The target was the DUF507 domain-containing protein from Candidatus Paceibacterota.

Target sequence: MNTNSDYQQVLDTFKEHLLASGVPEQETGFILGRILRKIVEEVAEHIKNTVGEDVINTQQAEIARLFQEKAGQTIDSYRMQVVEKLLAEYEAA

Starting binder sequence: NLTPEEFAKKVLKEKKGKGEYLNAEEIADEIEKEMKEKGYSEEEIEQAKDLIYLFLAQLSGYL

This is the structural model for those sequences.
Amino acid sequence: MNTNSDYQQVLDTFKEHLLASGVPEQETGFILGRILRKIVEEVAEHIKNTVGEDVINTQQAEIARLFQEKAGQTIDSYRMQVVEKLLAEYEAA
Amino acid sequence: NLTPEEFAKKVLKEKKGKGEYLNAEEIADEIEKEMKEKGYSEEEIEQAKDLIYLFLAQLSGYL
């Protein structure tokens, strides 16, 4: 069952990585929050561009259906790709 | 004045108490508006906004 738990486990693992690298716990919260905000913004922009602004204010089920139809993948699958991308970008910086 | 963390927690608690669906962008916008009115720095405002995303990610189904 692909749910928010897989998403959360990736972020929890990354937090452990930050702590092991010597990042203070308070700073891990700011870093994770900033990355999450970027993830949400990138996913939202792509969904909007894929399904159209006129659809984005409709029911979530309609948005998800249309996104899968036009993008050829689920929103959850795309979100995980963005998560992995942005975490990799953070580590390269 | 509340810290950015305390402010973010306060707003989240208020929203949960009303039984509303928790939309990250809407809450972040409210945090920014209220913190600007109270004279917080841009850095403090961004920290609170970042933390809302972390807190919602820890709750199932909101992010």

All structures and effects on binding described here were predicted by computation, not observed in experiments.

## Round 1: E25P and D50Y

Changing the starting binder with E25P and D50Y was predicted to be very harmful. E25, in helix 2, had no consistent target contact, whereas D50, in helix 3, lay against target G33 and R34 and formed salt bridges with R34 and R37. The variant could not be placed reliably on the target. Lost charge pairing, a helix disrupted by proline, or both may have been responsible.

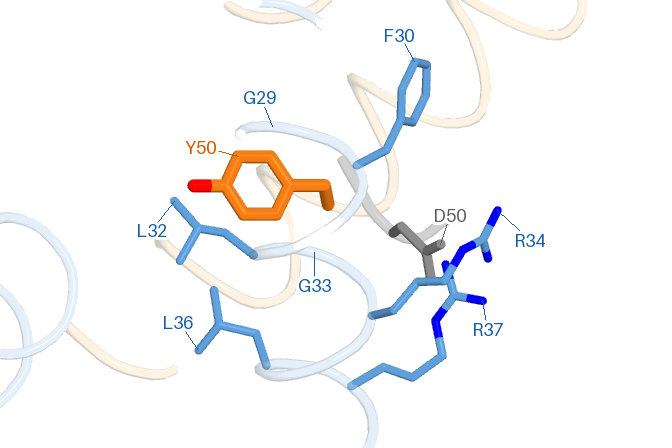
D50Y near target G33, R34 and R37, with the old side chain gray, the new one orange and target residues blue. Each close-up shows one of several predicted models, with close polar atoms joined by dashes; the text goes by what most predictions agree on, which may be fewer bonds.

## Round 2: A57Y and G61I

A57Y with G61I, also made on the starting binder, was predicted to be helpful and became the baseline. In helix 3, A57 had touched only target L36. Tyrosine also reached target Y7, Q8 and L11, and hydrogen-bonded to D12 and the Q8 backbone. Loop residue 61 went from grazing target N4 to no lasting contact, so tyrosine seemed the likelier contributor, though this round could not separate them.

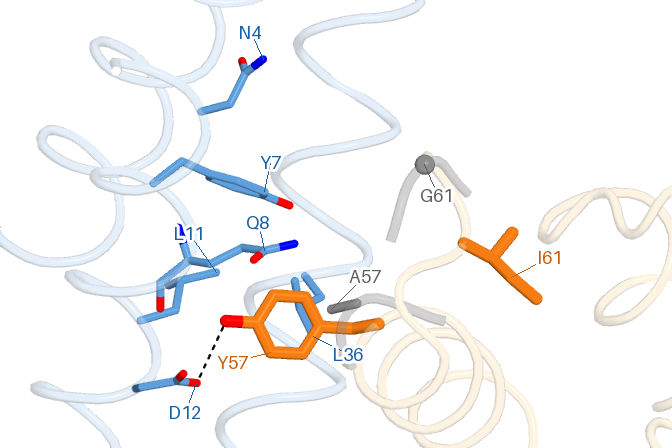
A57Y and G61I with target N4, Y7, Q8, L11, D12 and L36.

## Round 3: Y62R

The loop change Y62R was predicted to be helpful and joined the baseline. Tyrosine had rested against target R79 and hydrogen-bonded to it, while arginine merely brushed target N4. These contacts did not explain the gain.

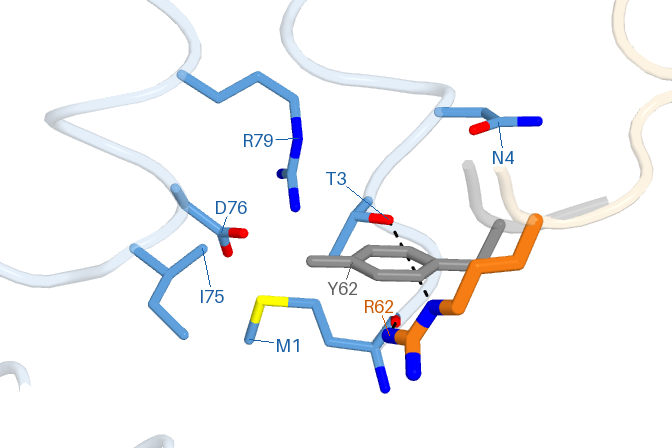
Y62R with target N4, D76 and R79.

## Round 4: Y57A

The reversion Y57A was predicted to be strongly harmful. Alanine scarcely reached target Q8 and L36, losing the L11 contact and the hydrogen bonds to Q8 and D12. This isolated the tyrosine's importance, which probably came from a large ring for packing combined with a hydroxyl for hydrogen bonding.

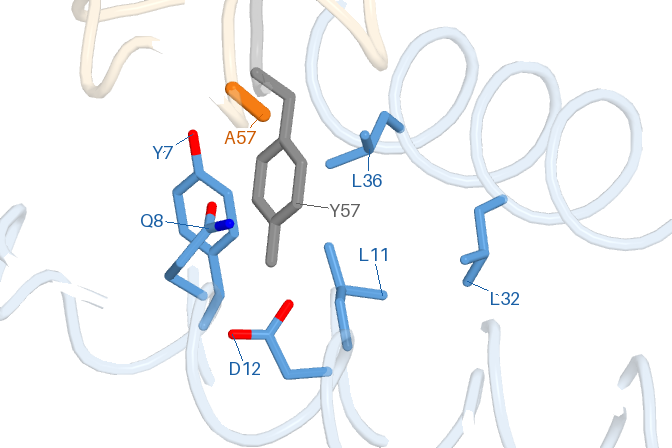
Y57A among target Q8, L11, D12 and L36.

## Round 5: D50E

D50E was predicted to be very harmful. Glutamate kept the salt bridge to target R34 but lost the bridge to R37 and the contact with G33, and binder K49 no longer lay against target R37. Negative charge alone was apparently insufficient: the shorter aspartate seemed better placed to engage both arginines.

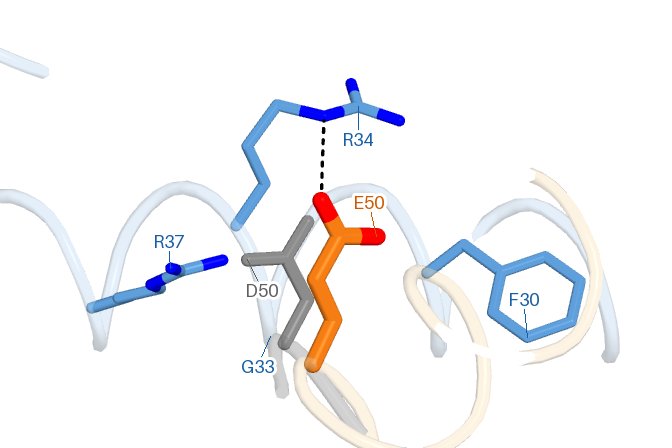
D50E beside target F30, G33, R34 and R37.

## Round 6: R62L

R62L was predicted to be harmless, with no clear gain, so the baseline kept arginine. Where arginine had grazed target N4, leucine settled on target L36 and V40. Binder L63 gave up those same contacts and gained a backbone hydrogen bond to target Y7. One leucine had apparently just replaced another on this nonpolar patch.

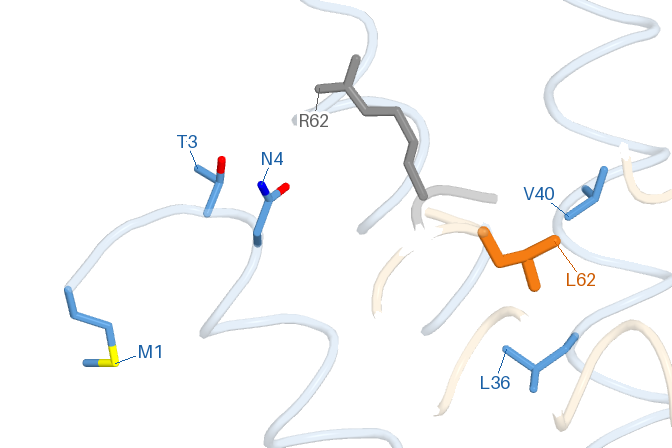
R62L with target N4, L36 and V40.

## Round 7: Y57G

For Y57G, the prediction was a severely harmful effect, and no dependable bound arrangement emerged. Glycine removed the side chain that had engaged target Q8, L11, D12 and L36, and its flexibility may also have weakened binder helix 3.

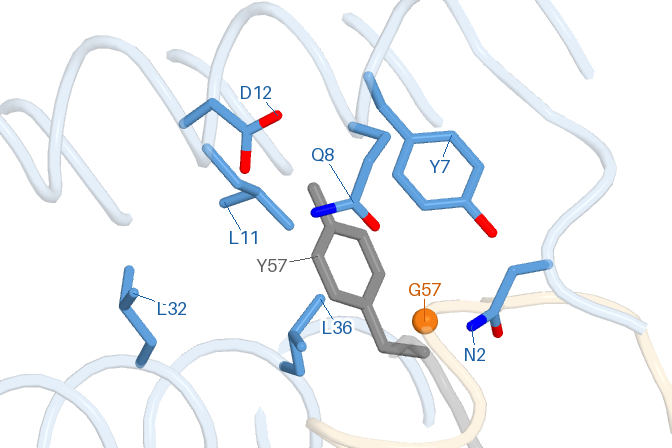
Y57G near target Q8, L11, D12 and L36.

## Round 8: Y57D

Y57D was predicted to be harmful. Aspartate hydrogen-bonded to target Q8 and still touched L36 but lost L11 and D12, while binder L54 lost contact with target L32. A short polar side chain seemed to replace only part of what tyrosine supplied.

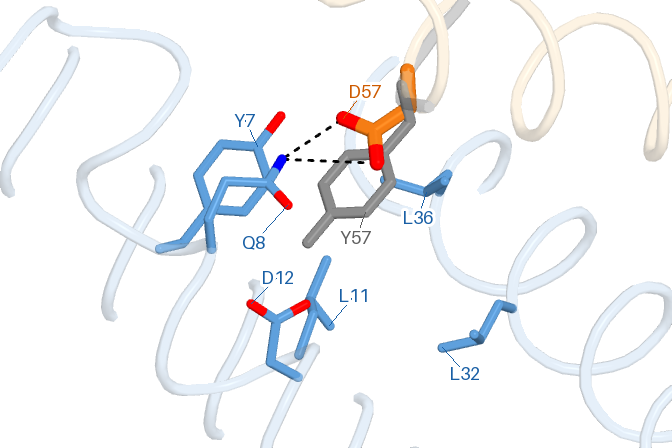
Y57D with target Q8, L11, D12, L32 and L36.

## Round 9: Y57Q and I61S

Together, Y57Q and I61S were predicted to be very harmful. Glutamine lay against target Y7, L11 and L36 and hydrogen-bonded to Q8, but not to D12. Serine skimmed target Q8, where isoleucine had made no regular contact, and binder K49 lost its packing against target R37. The missing ring and D12 bond may have mattered, although an effect of serine could not be excluded.

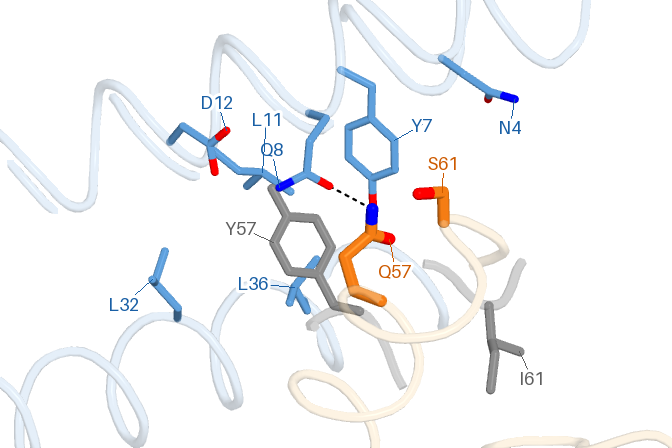
Y57Q and I61S with target Y7, Q8, L11, D12 and L36.

## Round 10: Y57A and R62Y

The double reversion Y57A and R62Y was predicted to be highly harmful. Y62 regained its packing and hydrogen bond with target R79, but A57 hardly touched target Q8 and L36. Gains elsewhere, including binder L51 against target G29 and binder L54 against target L36, apparently could not compensate, consistent with the effect of Y57A alone.

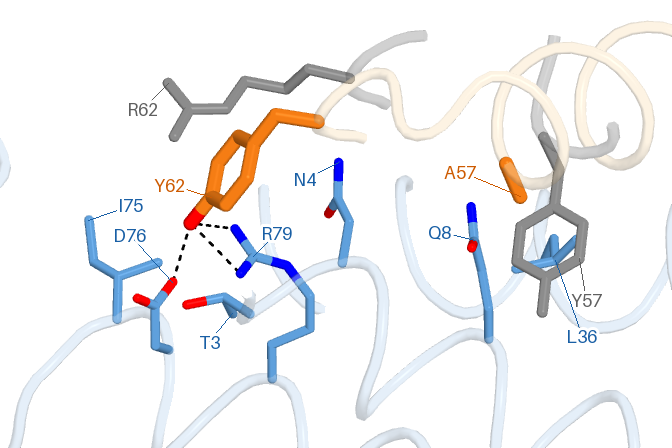
Y57A and R62Y with target N4, Q8, L36 and R79.

## Round 11: E5S and I61V

The pair E5S and I61V was predicted to be harmless, and neither was carried forward. In helix 1, serine lost the glutamate's faint contact with target Q26. Valine gained a backbone hydrogen bond to target N4 that isoleucine had lacked. Both positions appeared peripheral to the interface.

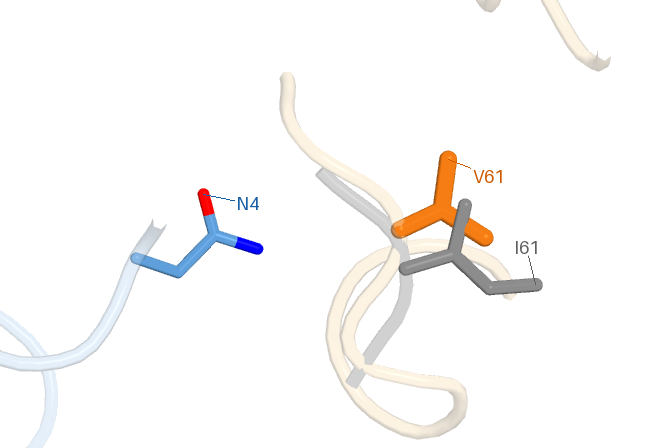
I61V beside target N4.

## Round 12: D50E and Y57A

Combining D50E with Y57A was predicted to be very harmful, as each had been separately. E50 kept its contacts with target G33 and R34 but lacked the R37 salt bridge, and A57 retained only target L36. The R37 bridge had now vanished in both glutamate variants, suggesting that it depended on side-chain length.

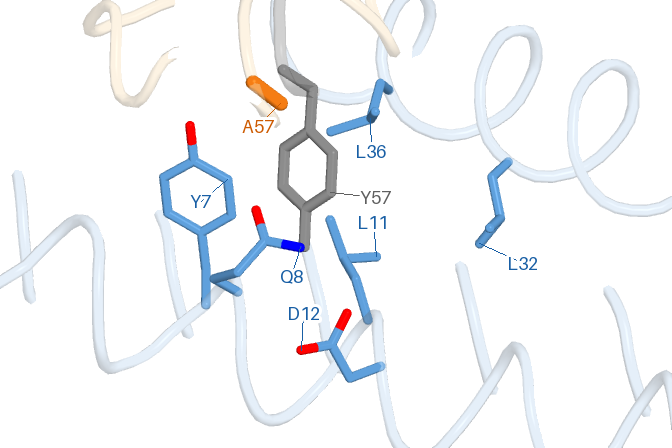
Y57A facing target Q8, L11, D12 and L36.

## Round 13: L51F and L54N

L51F with L54N was predicted to be severely harmful. In binder helix 3, L51 had covered target F30, and L54 had covered target G29 and L32. The variant gave no trustworthy complex to inspect. Phenylalanine may have crowded its site, or polar asparagine may have suited the nonpolar surface poorly.

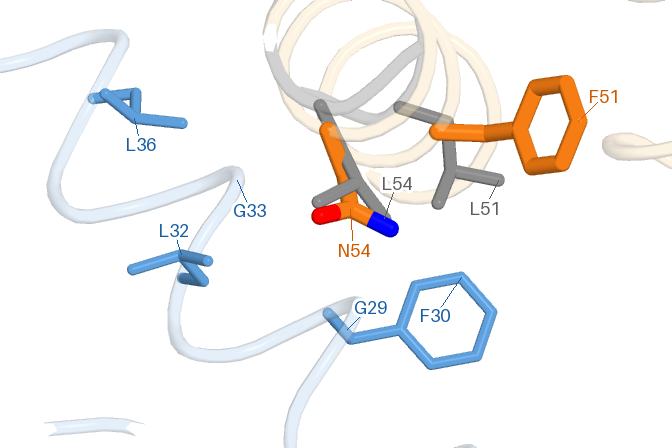
L51F and L54N near target G29, F30 and L32.

## Round 14: L51E and Y57E

Introducing L51E and Y57E was predicted to be strongly harmful, and the binder's placement became uncertain. Both changes put charge where the baseline had met nonpolar target residues: F30 for L51, and L11 and L36 for Y57. Burying either charge was probably costly, and target D12 may also have repelled binder E57.

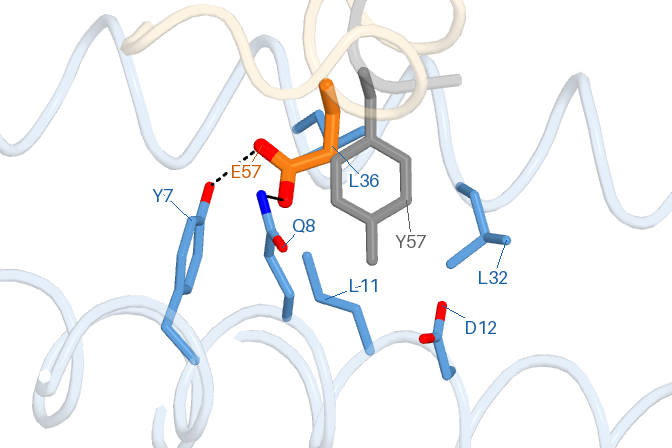
Y57E among target Q8, L11, D12 and L36.

## Round 15: L54Y

L54Y was predicted to be harmless but no better, leaving the baseline unchanged. Tyrosine preserved the leucine's contacts with target G29 and L32 and added a hydrogen bond to K15, while binder Y57 gained one to the target D12 backbone. The site seemed to have room for a ring, but the extra bonds brought no evident benefit.

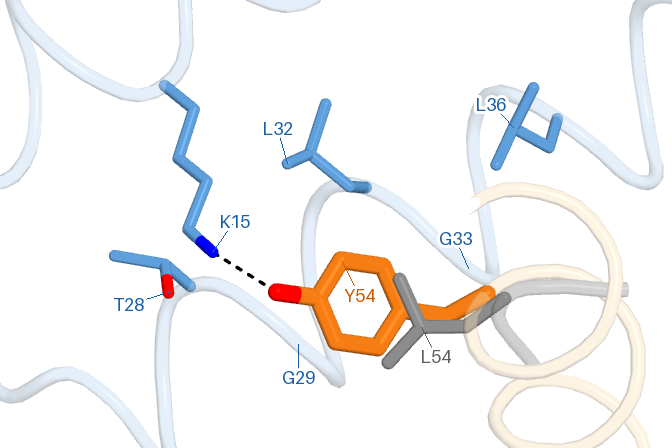
L54Y with target K15, G29 and L32.

## Round 16: L51F and Y53V

When L51F was paired with Y53V, the result was predicted to be very harmful. Binder L51 had touched target F30, and binder Y53, on the same helix, had spanned target L36, R37 and V40. No reliable complex was obtained. Valine was probably too short to cover that patch, but L51F also featured in round 13 and was never tried alone, so the cause remained unresolved.

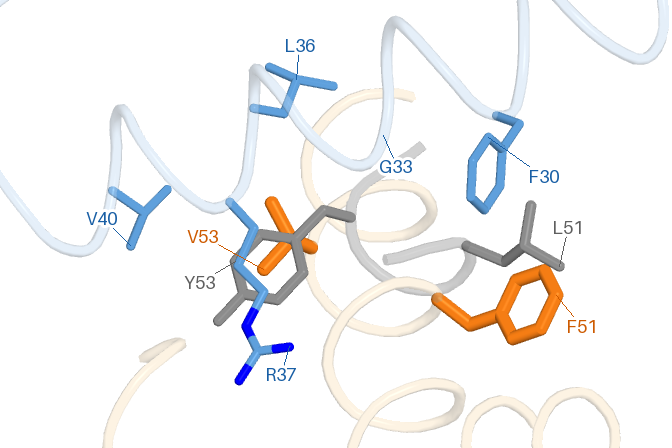
L51F and Y53V with target F30, L36, R37 and V40.

## Round 17: L54F

L54F was predicted to be harmless and was not retained. Like leucine and tyrosine, phenylalanine rested on target G29 and L32, suggesting that covering this surface mattered more than the exact shape of the side chain.

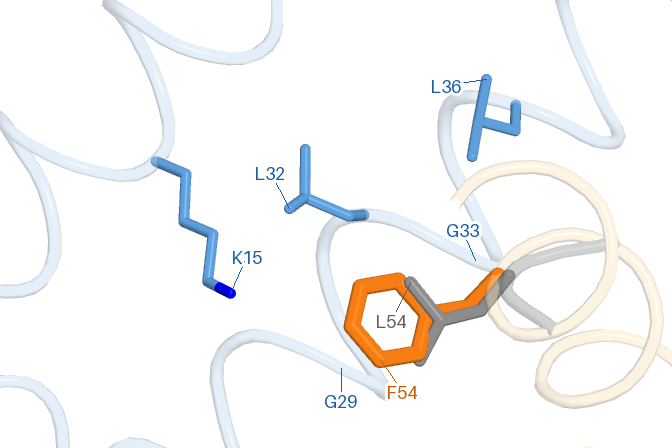
L54F beside target G29 and L32.

## The final design

The best design was the baseline established in round 3. It carried A57Y, G61I and Y62R and was predicted to be a far better binder than the starting design.

Final binder sequence: NLTPEEFAKKVLKEKKGKGEYLNAEEIADEIEKEMKEKGYSEEEIEQAKDLIYLFLYQLSIRL

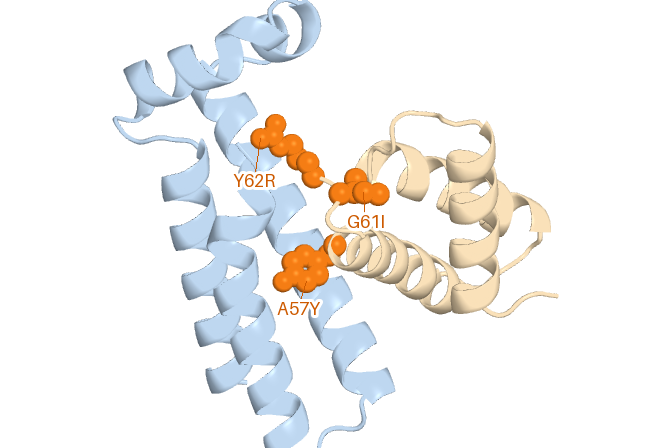
The whole final complex, with the target pale blue, the binder pale orange and side chains that differ from the start as orange spheres.

## What the predictions favored

Binder helix 3 carried most of the interface against the target's helices. At position 57, the predictions favored tyrosine, which packed against target Q8, L11 and L36 while hydrogen-bonding to D12 and the Q8 backbone. At position 50, they favored aspartate, which paired with target R34 and R37. Binder E46 also formed a salt bridge with R37, but was never varied.

Around these, the best design kept nonpolar packing: binder L51 on target F30, and binder Y53 and L63 on target L36 and V40, though their individual contributions were not isolated. Position 54 accepted leucine, phenylalanine or tyrosine. The loop also allowed some choice, with isoleucine or valine at 61 and arginine or leucine at 62, where tyrosine fared worse.

The predictions argued against smaller or acidic residues at 57 and against lengthening D50, even to glutamate. With less certainty, because these changes came in pairs, they also disfavored added bulk or charge at 51, a short side chain at 53 and a small polar one at 54.